User: The target is uridine kinase from Bacillus cereus.

Target sequence: MEYKGYKNLKEIEENILEGYADTSKASKHFLVGVSGIDASGKSTFASHLRENLLKKDIPCLIISGDDFFFKRKVRYANPDGVIGYYKESCDYKKLFELLLLPLKQSCNVFHRNLQIVDWKTDKYIQIEYALEKPTVVIVEGVFLFKKEHLEVFDYKIWMALSFRQGVKRAMKRERDILHYGSKQKVKERYLNRLYRAQLLHLKIDEPYSRCHAITNSSLKGDVVYD

Starting minibinder: MTKEEAKKELKMYFYWFLFGTGGPIKQYRYMPFLEKFLSAMADEILKENPDLDEEQAVSAAFNLAAELDDEDYKEIRRRMR

Folding the sequences together gives this model.
Amino acid sequence: MEYKGYKNLKEIEENILEGYADTSKASKHFLVGVSGIDASGKSTFASHLRENLLKKDIPCLIISGDDFFFKRKVRYANPDGVIGYYKESCDYKKLFELLLLPLKQSCNVFHRNLQIVDWKTDKYIQIEYALEKPTVVIVEGVFLFKKEHLEVFDYKIWMALSFRQGVKRAMKRERDILHYGSKQKVKERYLNRLYRAQLLHLKIDEPYSRCHAITNSSLKGDVVYD
Amino acid sequence: MTKEEAKKELKMYFYWFLFGTGGPIKQYRYMPFLEKFLSAMADEILKENPDLDEEQAVSAAFNLAAELDDEDYKEIRRRMR
């Protein structure tokens, strides 16, 4: 079966370079969204993309959505943990209204200092965003493609991964094991909260059909079946 | 379709999305069927609980689908044989 919307890394780079050529003529930044389910390889793909763009002398910055989670008191306040994760975990006002929209509207130079939460320590820290020239800005994170946020991105990428494969990856990740306590608890957390929220996102926002490209990270044993 | 029919089908697709073999293309191909049964369940939940919004109703439908008992597993295995 032909996999509609699939693009490999090279095709995605070509599309980004074409779009960047247009926005840079207007002294504008080019915003790329990379989203998908938890453990789908968003951060790894963003890093490979940035590395390749830098080799072509294209300025590139990565913004992690993980930097915009609320403190735990807020993130876990909802007794329905699925709703809490989907609706109340990320400070979308800070990410989209205070950072991404001003960045999209800026020309050449952009500077912002923001107070964010280090989700690992649950403490406030300061982060600086500084751009001196037209830049490809890659934003990677979960739930980026909610209906109301789609238009901020000039190019949208969905990292395709099955839930089963995502759980397998998560159970092998040392940081997830340490964070949740065991491989079994990682599996339970992913299946009972994280991926239920992802299914909610898929139903409500239909992010799969709203992207310019669907891809996967080039991983050993990566399976794209029919 | 009836609420019980929708619940049964939703349990099948929910299980398949979480535990089924295959890649993400198969998952996306069957998304419209998941959405059909999910919408049917969410609509019934909203009728019974008008204070809920759409996201709450959809989440509640998934919670019902996630409550798999031995009879659910027997039916799942029968259909996936």

Reply: All structures and binding outcomes discussed here are computed predictions, not laboratory measurements.

User: The first trial makes Y28->M in binder helix 2 and E55->I in helix 3. What happens?

Reply: Predicted affinity increases greatly, and this becomes the reference, the best design so far, on which new changes are made. M28 keeps the tyrosine's contact with target Y208 but gives up its hydrogen bond to W158. I55, like the glutamate, lies against target Y86, K87 and I204, and adds I83. A nonpolar side chain may suit that largely hydrophobic patch, though neither change can be credited separately.

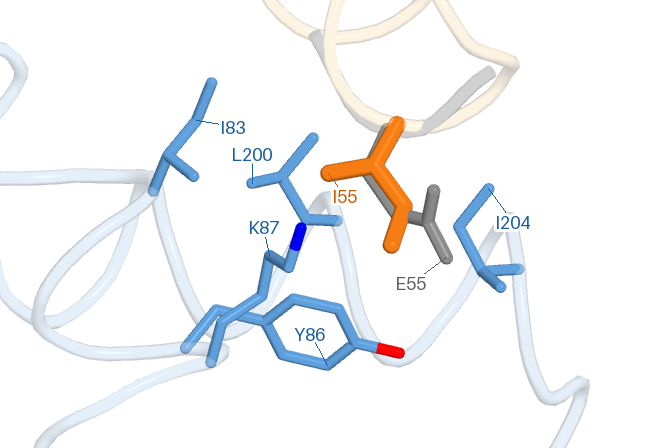
Binder E55->I, with the old side chain gray, the new one orange, and target I83, Y86, K87 and I204 blue. The close-ups each come from a single predicted structure, whose polar contacts are dashed; the text follows the consensus of the predictions, so the two can differ.

User: What about I25->E in helix 2?

Reply: Computed binding goes down sharply, so the reference stands. Binder I25 rests against target Y3 and D226, with a backbone hydrogen bond to D226, whereas glutamate finds no lasting partner. Binder G23 and K26 also lose their backbone bonds to D226, perhaps because the acidic side chains repel in this setting.

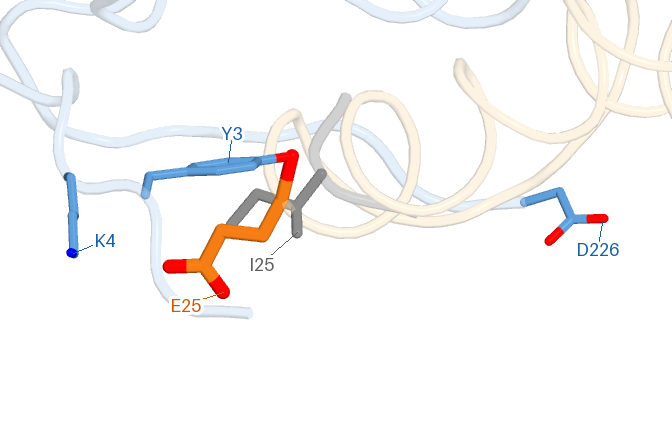
Binder I25->E with target Y3, K4 and D226.

User: And I25->A with G23->L in the preceding loop?

Reply: This variant is much less likely to bind, by the model, and is dropped. In the reference, both positions form backbone hydrogen bonds to target D226. The variant cannot be placed reliably, so its contacts offer no explanation.

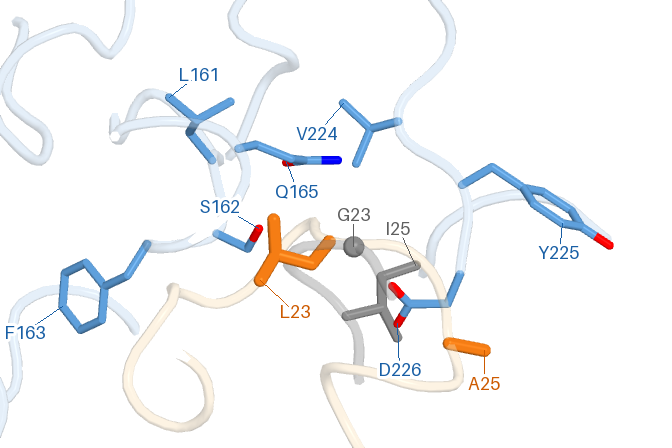
Binder I25->A and G23->L, overlaid on the earlier design's pose, with target S162, V224, Y225 and D226.

User: How does F62->L in helix 3 fare?

Reply: It is predicted to strengthen binding and joins the reference. Leucine touches target L199 and L200 just as phenylalanine does, suggesting that this surface needs no aromatic ring. Elsewhere, binder Q27 gains contact with target F163 and a hydrogen bond to Y208, while binder M28 reaches target I214. The smaller residue may let the binder settle more closely.

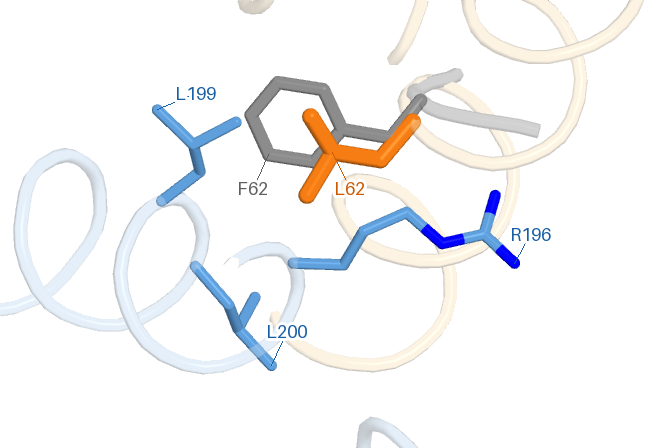
Binder F62->L with target R196, L199 and L200.

User: What comes of M31->W in helix 2 with L62->Y?

Reply: Predicted affinity is about the same, and neither change is kept. Position 31 retains target L202 and trades Y208 for K203. Binder Y62 still meets target L199 and L200, adding a hydrogen bond to the L199 backbone. Binder E35 gains a salt bridge to target K203, but binder S59 loses its hydrogen bond to target D80, so gains and losses may cancel.

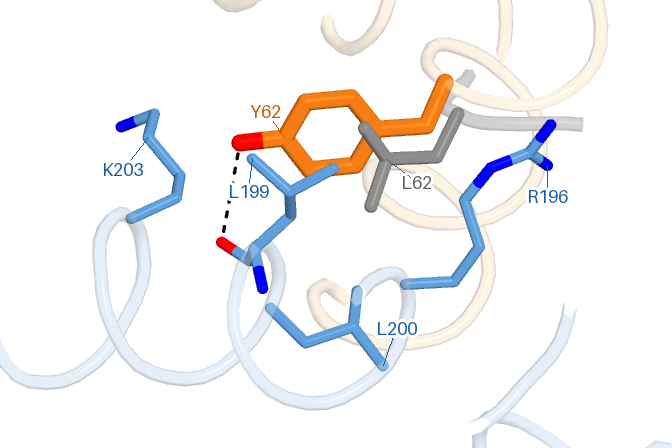
Binder L62->Y with target L199, L200 and K203.

User: Suppose F17->I in helix 1 comes with I25->E and M31->V.

Reply: Computed binding goes up, and all three enter the reference. Binder I17 keeps target F163 but loses L199, and V31 preserves methionine's contacts with target L202 and Y208. E25 gives up target Y3, V224 and D226 and only grazes Y6, while binder T21 gains target R164. These contacts do not readily explain the improvement. Since I25->E alone is very unfavorable in an earlier reference, its effect may depend on the surrounding sequence.

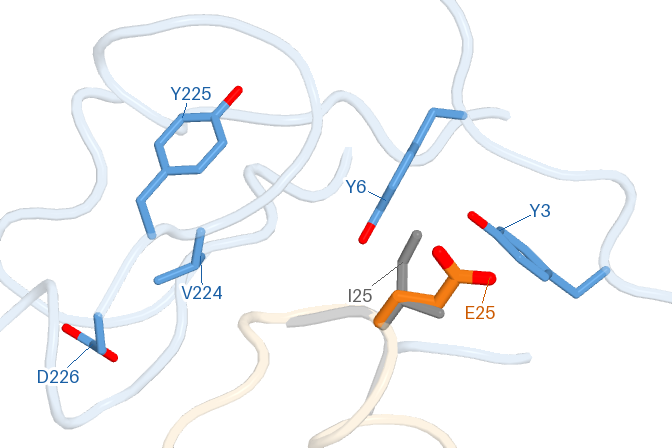
Binder I25->E with target Y3, Y6, V224 and D226.

User: What does G23->L do alongside V58->Q in helix 3?

Reply: Predicted affinity is lower, leaving the reference as it is. Where glycine only brushes target S162, L23 reaches V224 and Y225. However, binder V58 sits against target L200, K203 and I204, which glutamine hardly touches. Weaker nonpolar packing there is a plausible cause, although losing a flexible loop glycine could also matter.

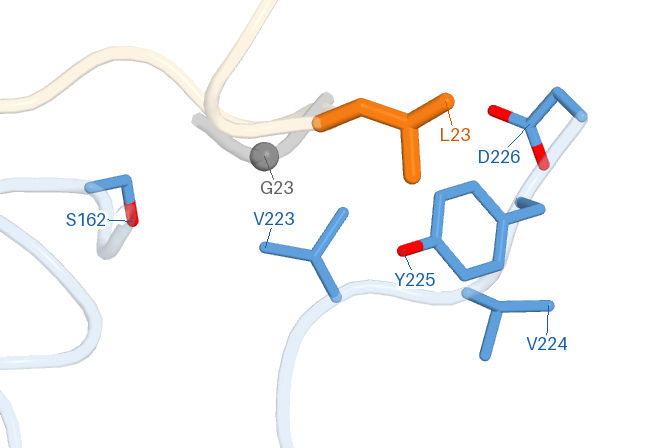
Binder G23->L with target S162, V224 and Y225.

User: How about S59->L and A66->L, both in helix 3?

Reply: The pair is predicted to weaken binding greatly and is discarded. Binder S59 hydrogen-bonds to target D80 and touches I83, while binder A66 just reaches target R196. Leucine cannot make serine's side-chain bond and adds bulk at both sites, but without a dependable pose for the variant, that explanation is tentative.

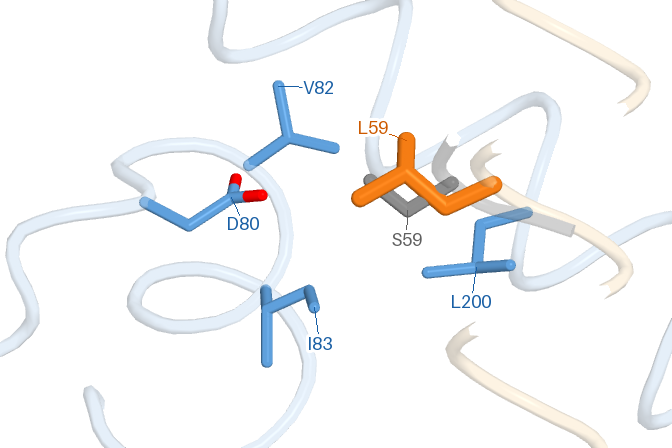
Binder S59->L with target D80, V82 and I83.

User: What follows from Q27->E in helix 2?

Reply: Computed binding holds roughly steady, and the reference keeps Q27. Glutamate retains the contact with target S162 and the hydrogen bond to the F163 backbone. It loses the packing against F163 and the bond to target Y208, which suggests those are dispensable here.

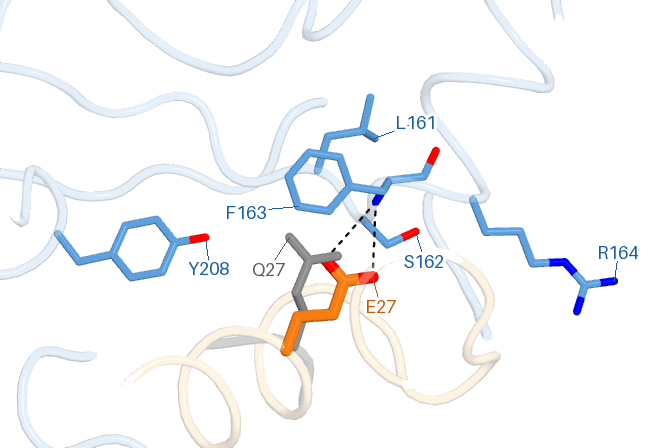
Binder Q27->E with target S162, F163 and Y208.

User: And Q27->A, with E54->D and Q56->N in helix 3?

Reply: Predicted affinity decreases steeply, so none is retained. Each side chain gets shorter. A27 loses the hydrogen bonds to target F163 and Y208, D54 no longer rests on target I204, and N56 only skims target I83, which glutamine contacts more fully. Lost reach probably matters, but the trial cannot show where it matters most.

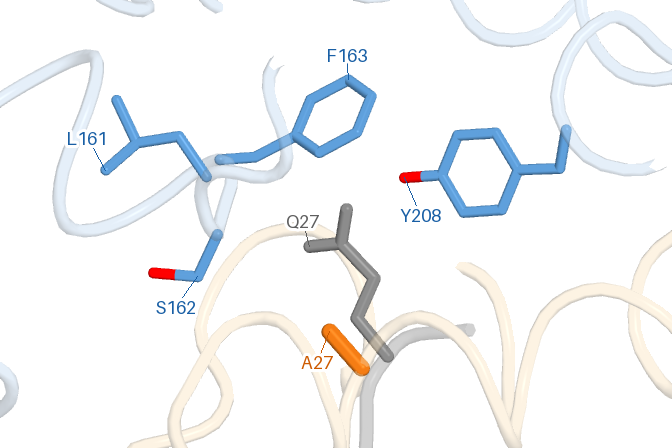
Binder Q27->A with target S162, F163 and Y208.

User: What is the effect of F14->T in helix 1?

Reply: The design is about as likely to bind, by the model, and F14 stays. Its ring lies against target R196 and L199, whereas threonine makes only glancing contact with L199. A large residue at the interface can apparently contribute little.

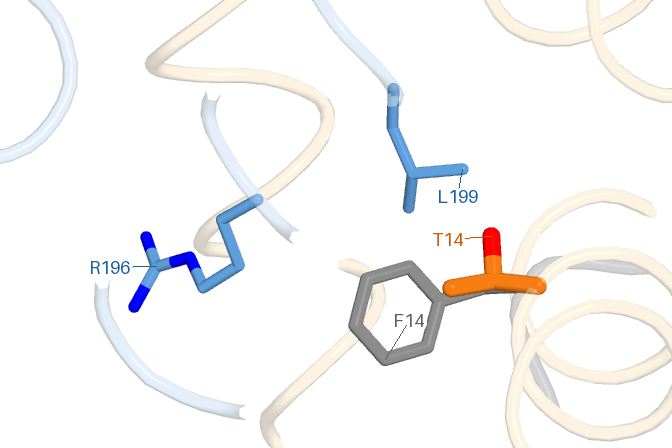
Binder F14->T with target R196 and L199.

User: How do E25->Q and E54->R turn out?

Reply: Predicted affinity is far lower, and both are set aside. Q25 engages the target more than glutamate does, touching Y3 and forming a backbone hydrogen bond with it. But R54 replaces the contact with target I204 with a positive charge near K203, and binder I55 loses target Y86. Repulsion from the lysine is a reasonable suspect, though it is not tested alone.

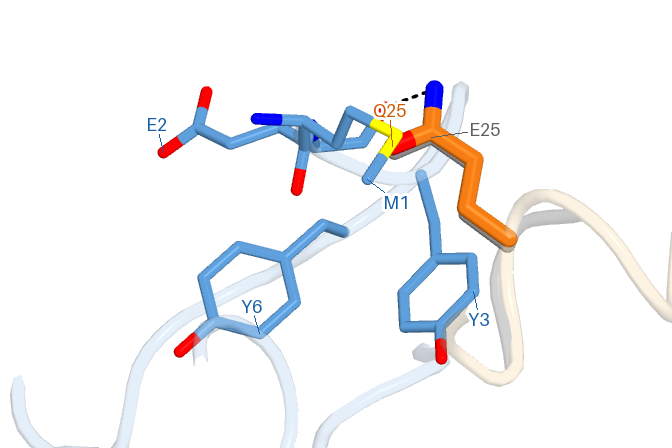
Binder E25->Q with target Y3 and Y6.

User: What about P24->S at the start of helix 2?

Reply: Computed binding is essentially unchanged, so proline remains. Serine keeps the contacts with target A160 and L161 and adds a hydrogen bond to Y6. That bond may merely replace one with water.

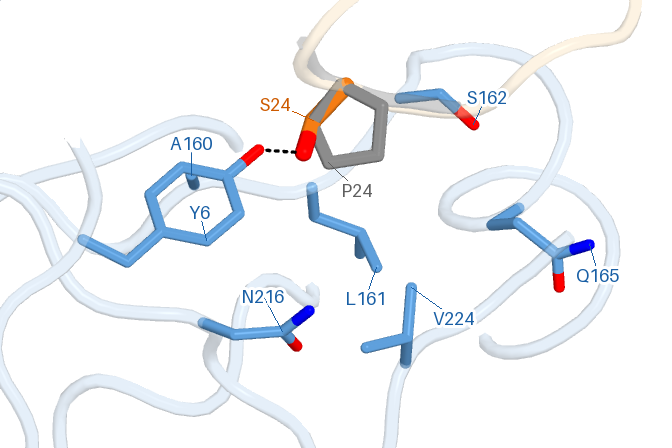
Binder P24->S with target Y6, A160 and L161.

User: What happens with D53->Q in the loop before helix 3, plus I55->D and S59->W?

Reply: Together they make the design far less likely to bind, by the model, and the reference holds. Binder D53 scarcely meets target K87, but I55 nestles among target I83, Y86, K87, L200 and I204, and S59 bonds to target D80. Aspartate would bring charge into a mostly nonpolar patch, and tryptophan could crowd the serine's site. No trustworthy pose emerges to confirm either idea.

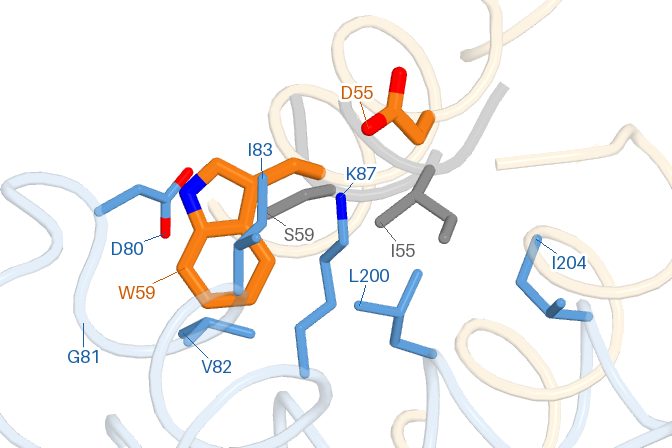
Binder I55->D and S59->W, overlaid on the earlier design's pose, with target D80, I83, K87, L200 and I204.

User: And G20->A in the loop after helix 1, with E54->Q and L62->P?

Reply: Computed binding goes down a long way, and these changes are not adopted. A20 loses glycine's faint contact with target R164, and Q54 loosens against target I204. P62 leaves target L199 and L200 for R196, and the binder shifts position. Proline tends to disrupt helices, making it a likely contributor, though the other changes may share the blame.

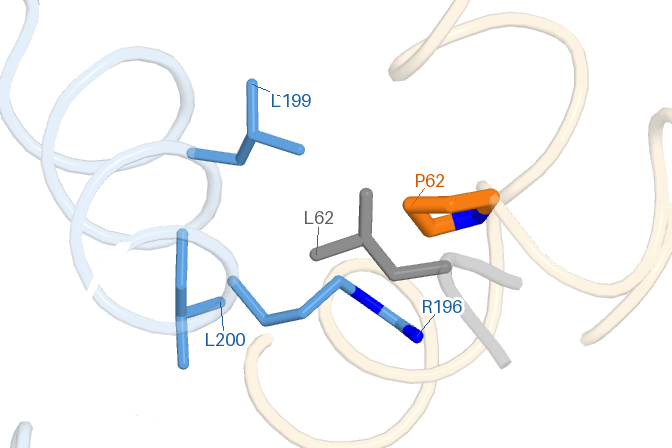
Binder L62->P with target R196, L199 and L200.

User: Which design is best overall?

Reply: It is the reference from the sixth trial, carrying F17->I, I25->E, Y28->M, M31->V, E55->I and F62->L. Its predicted affinity is far higher than the starting design's, and its interface is modelled with confidence.

Final sequence: MTKEEAKKELKMYFYWILFGTGGPEKQMRYVPFLEKFLSAMADEILKENPDLDEIQAVSAALNLAAELDDEDYKEIRRRMR

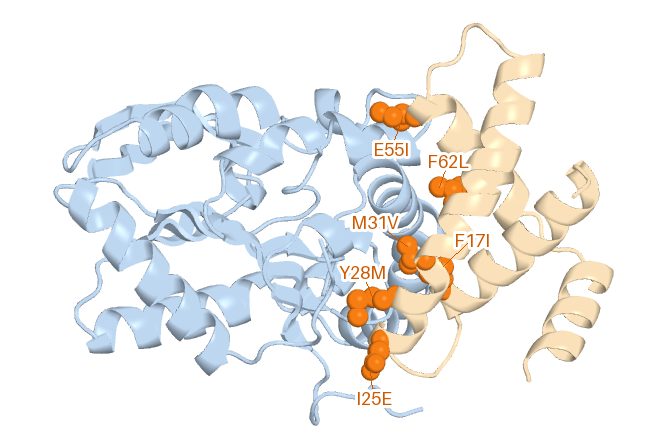
The final complex, with the target pale blue, the binder pale orange, and side chains that differ from the start as orange spheres.

User: What does this target want from a binder?

Reply: The predictions favor moderately sized nonpolar side chains along binder helix 3, where I55, V58 and L62 together cover target I83, Y86, L199, L200 and I204. Only leucine at 62 shows its benefit as a lone change. Binder I17, M28 and V31 extend the nonpolar surface to target F163, L202, Y208 and I214.

Among polar contacts, they favor a small hydrogen-bond donor at binder position 59, facing target D80, and glutamine or glutamate at 27, reaching the target F163 backbone. Binder position 14 tolerates threonine and 24 tolerates serine, while 25 appears to depend on context.

The predictions disfavor variants with aspartate at binder position 55, glutamine at 58, bulk at 59, leucine at 23, a positive charge at 54, proline at 62, or shortened side chains at 27, 54 and 56. All of these come from combined changes, so their individual costs remain uncertain.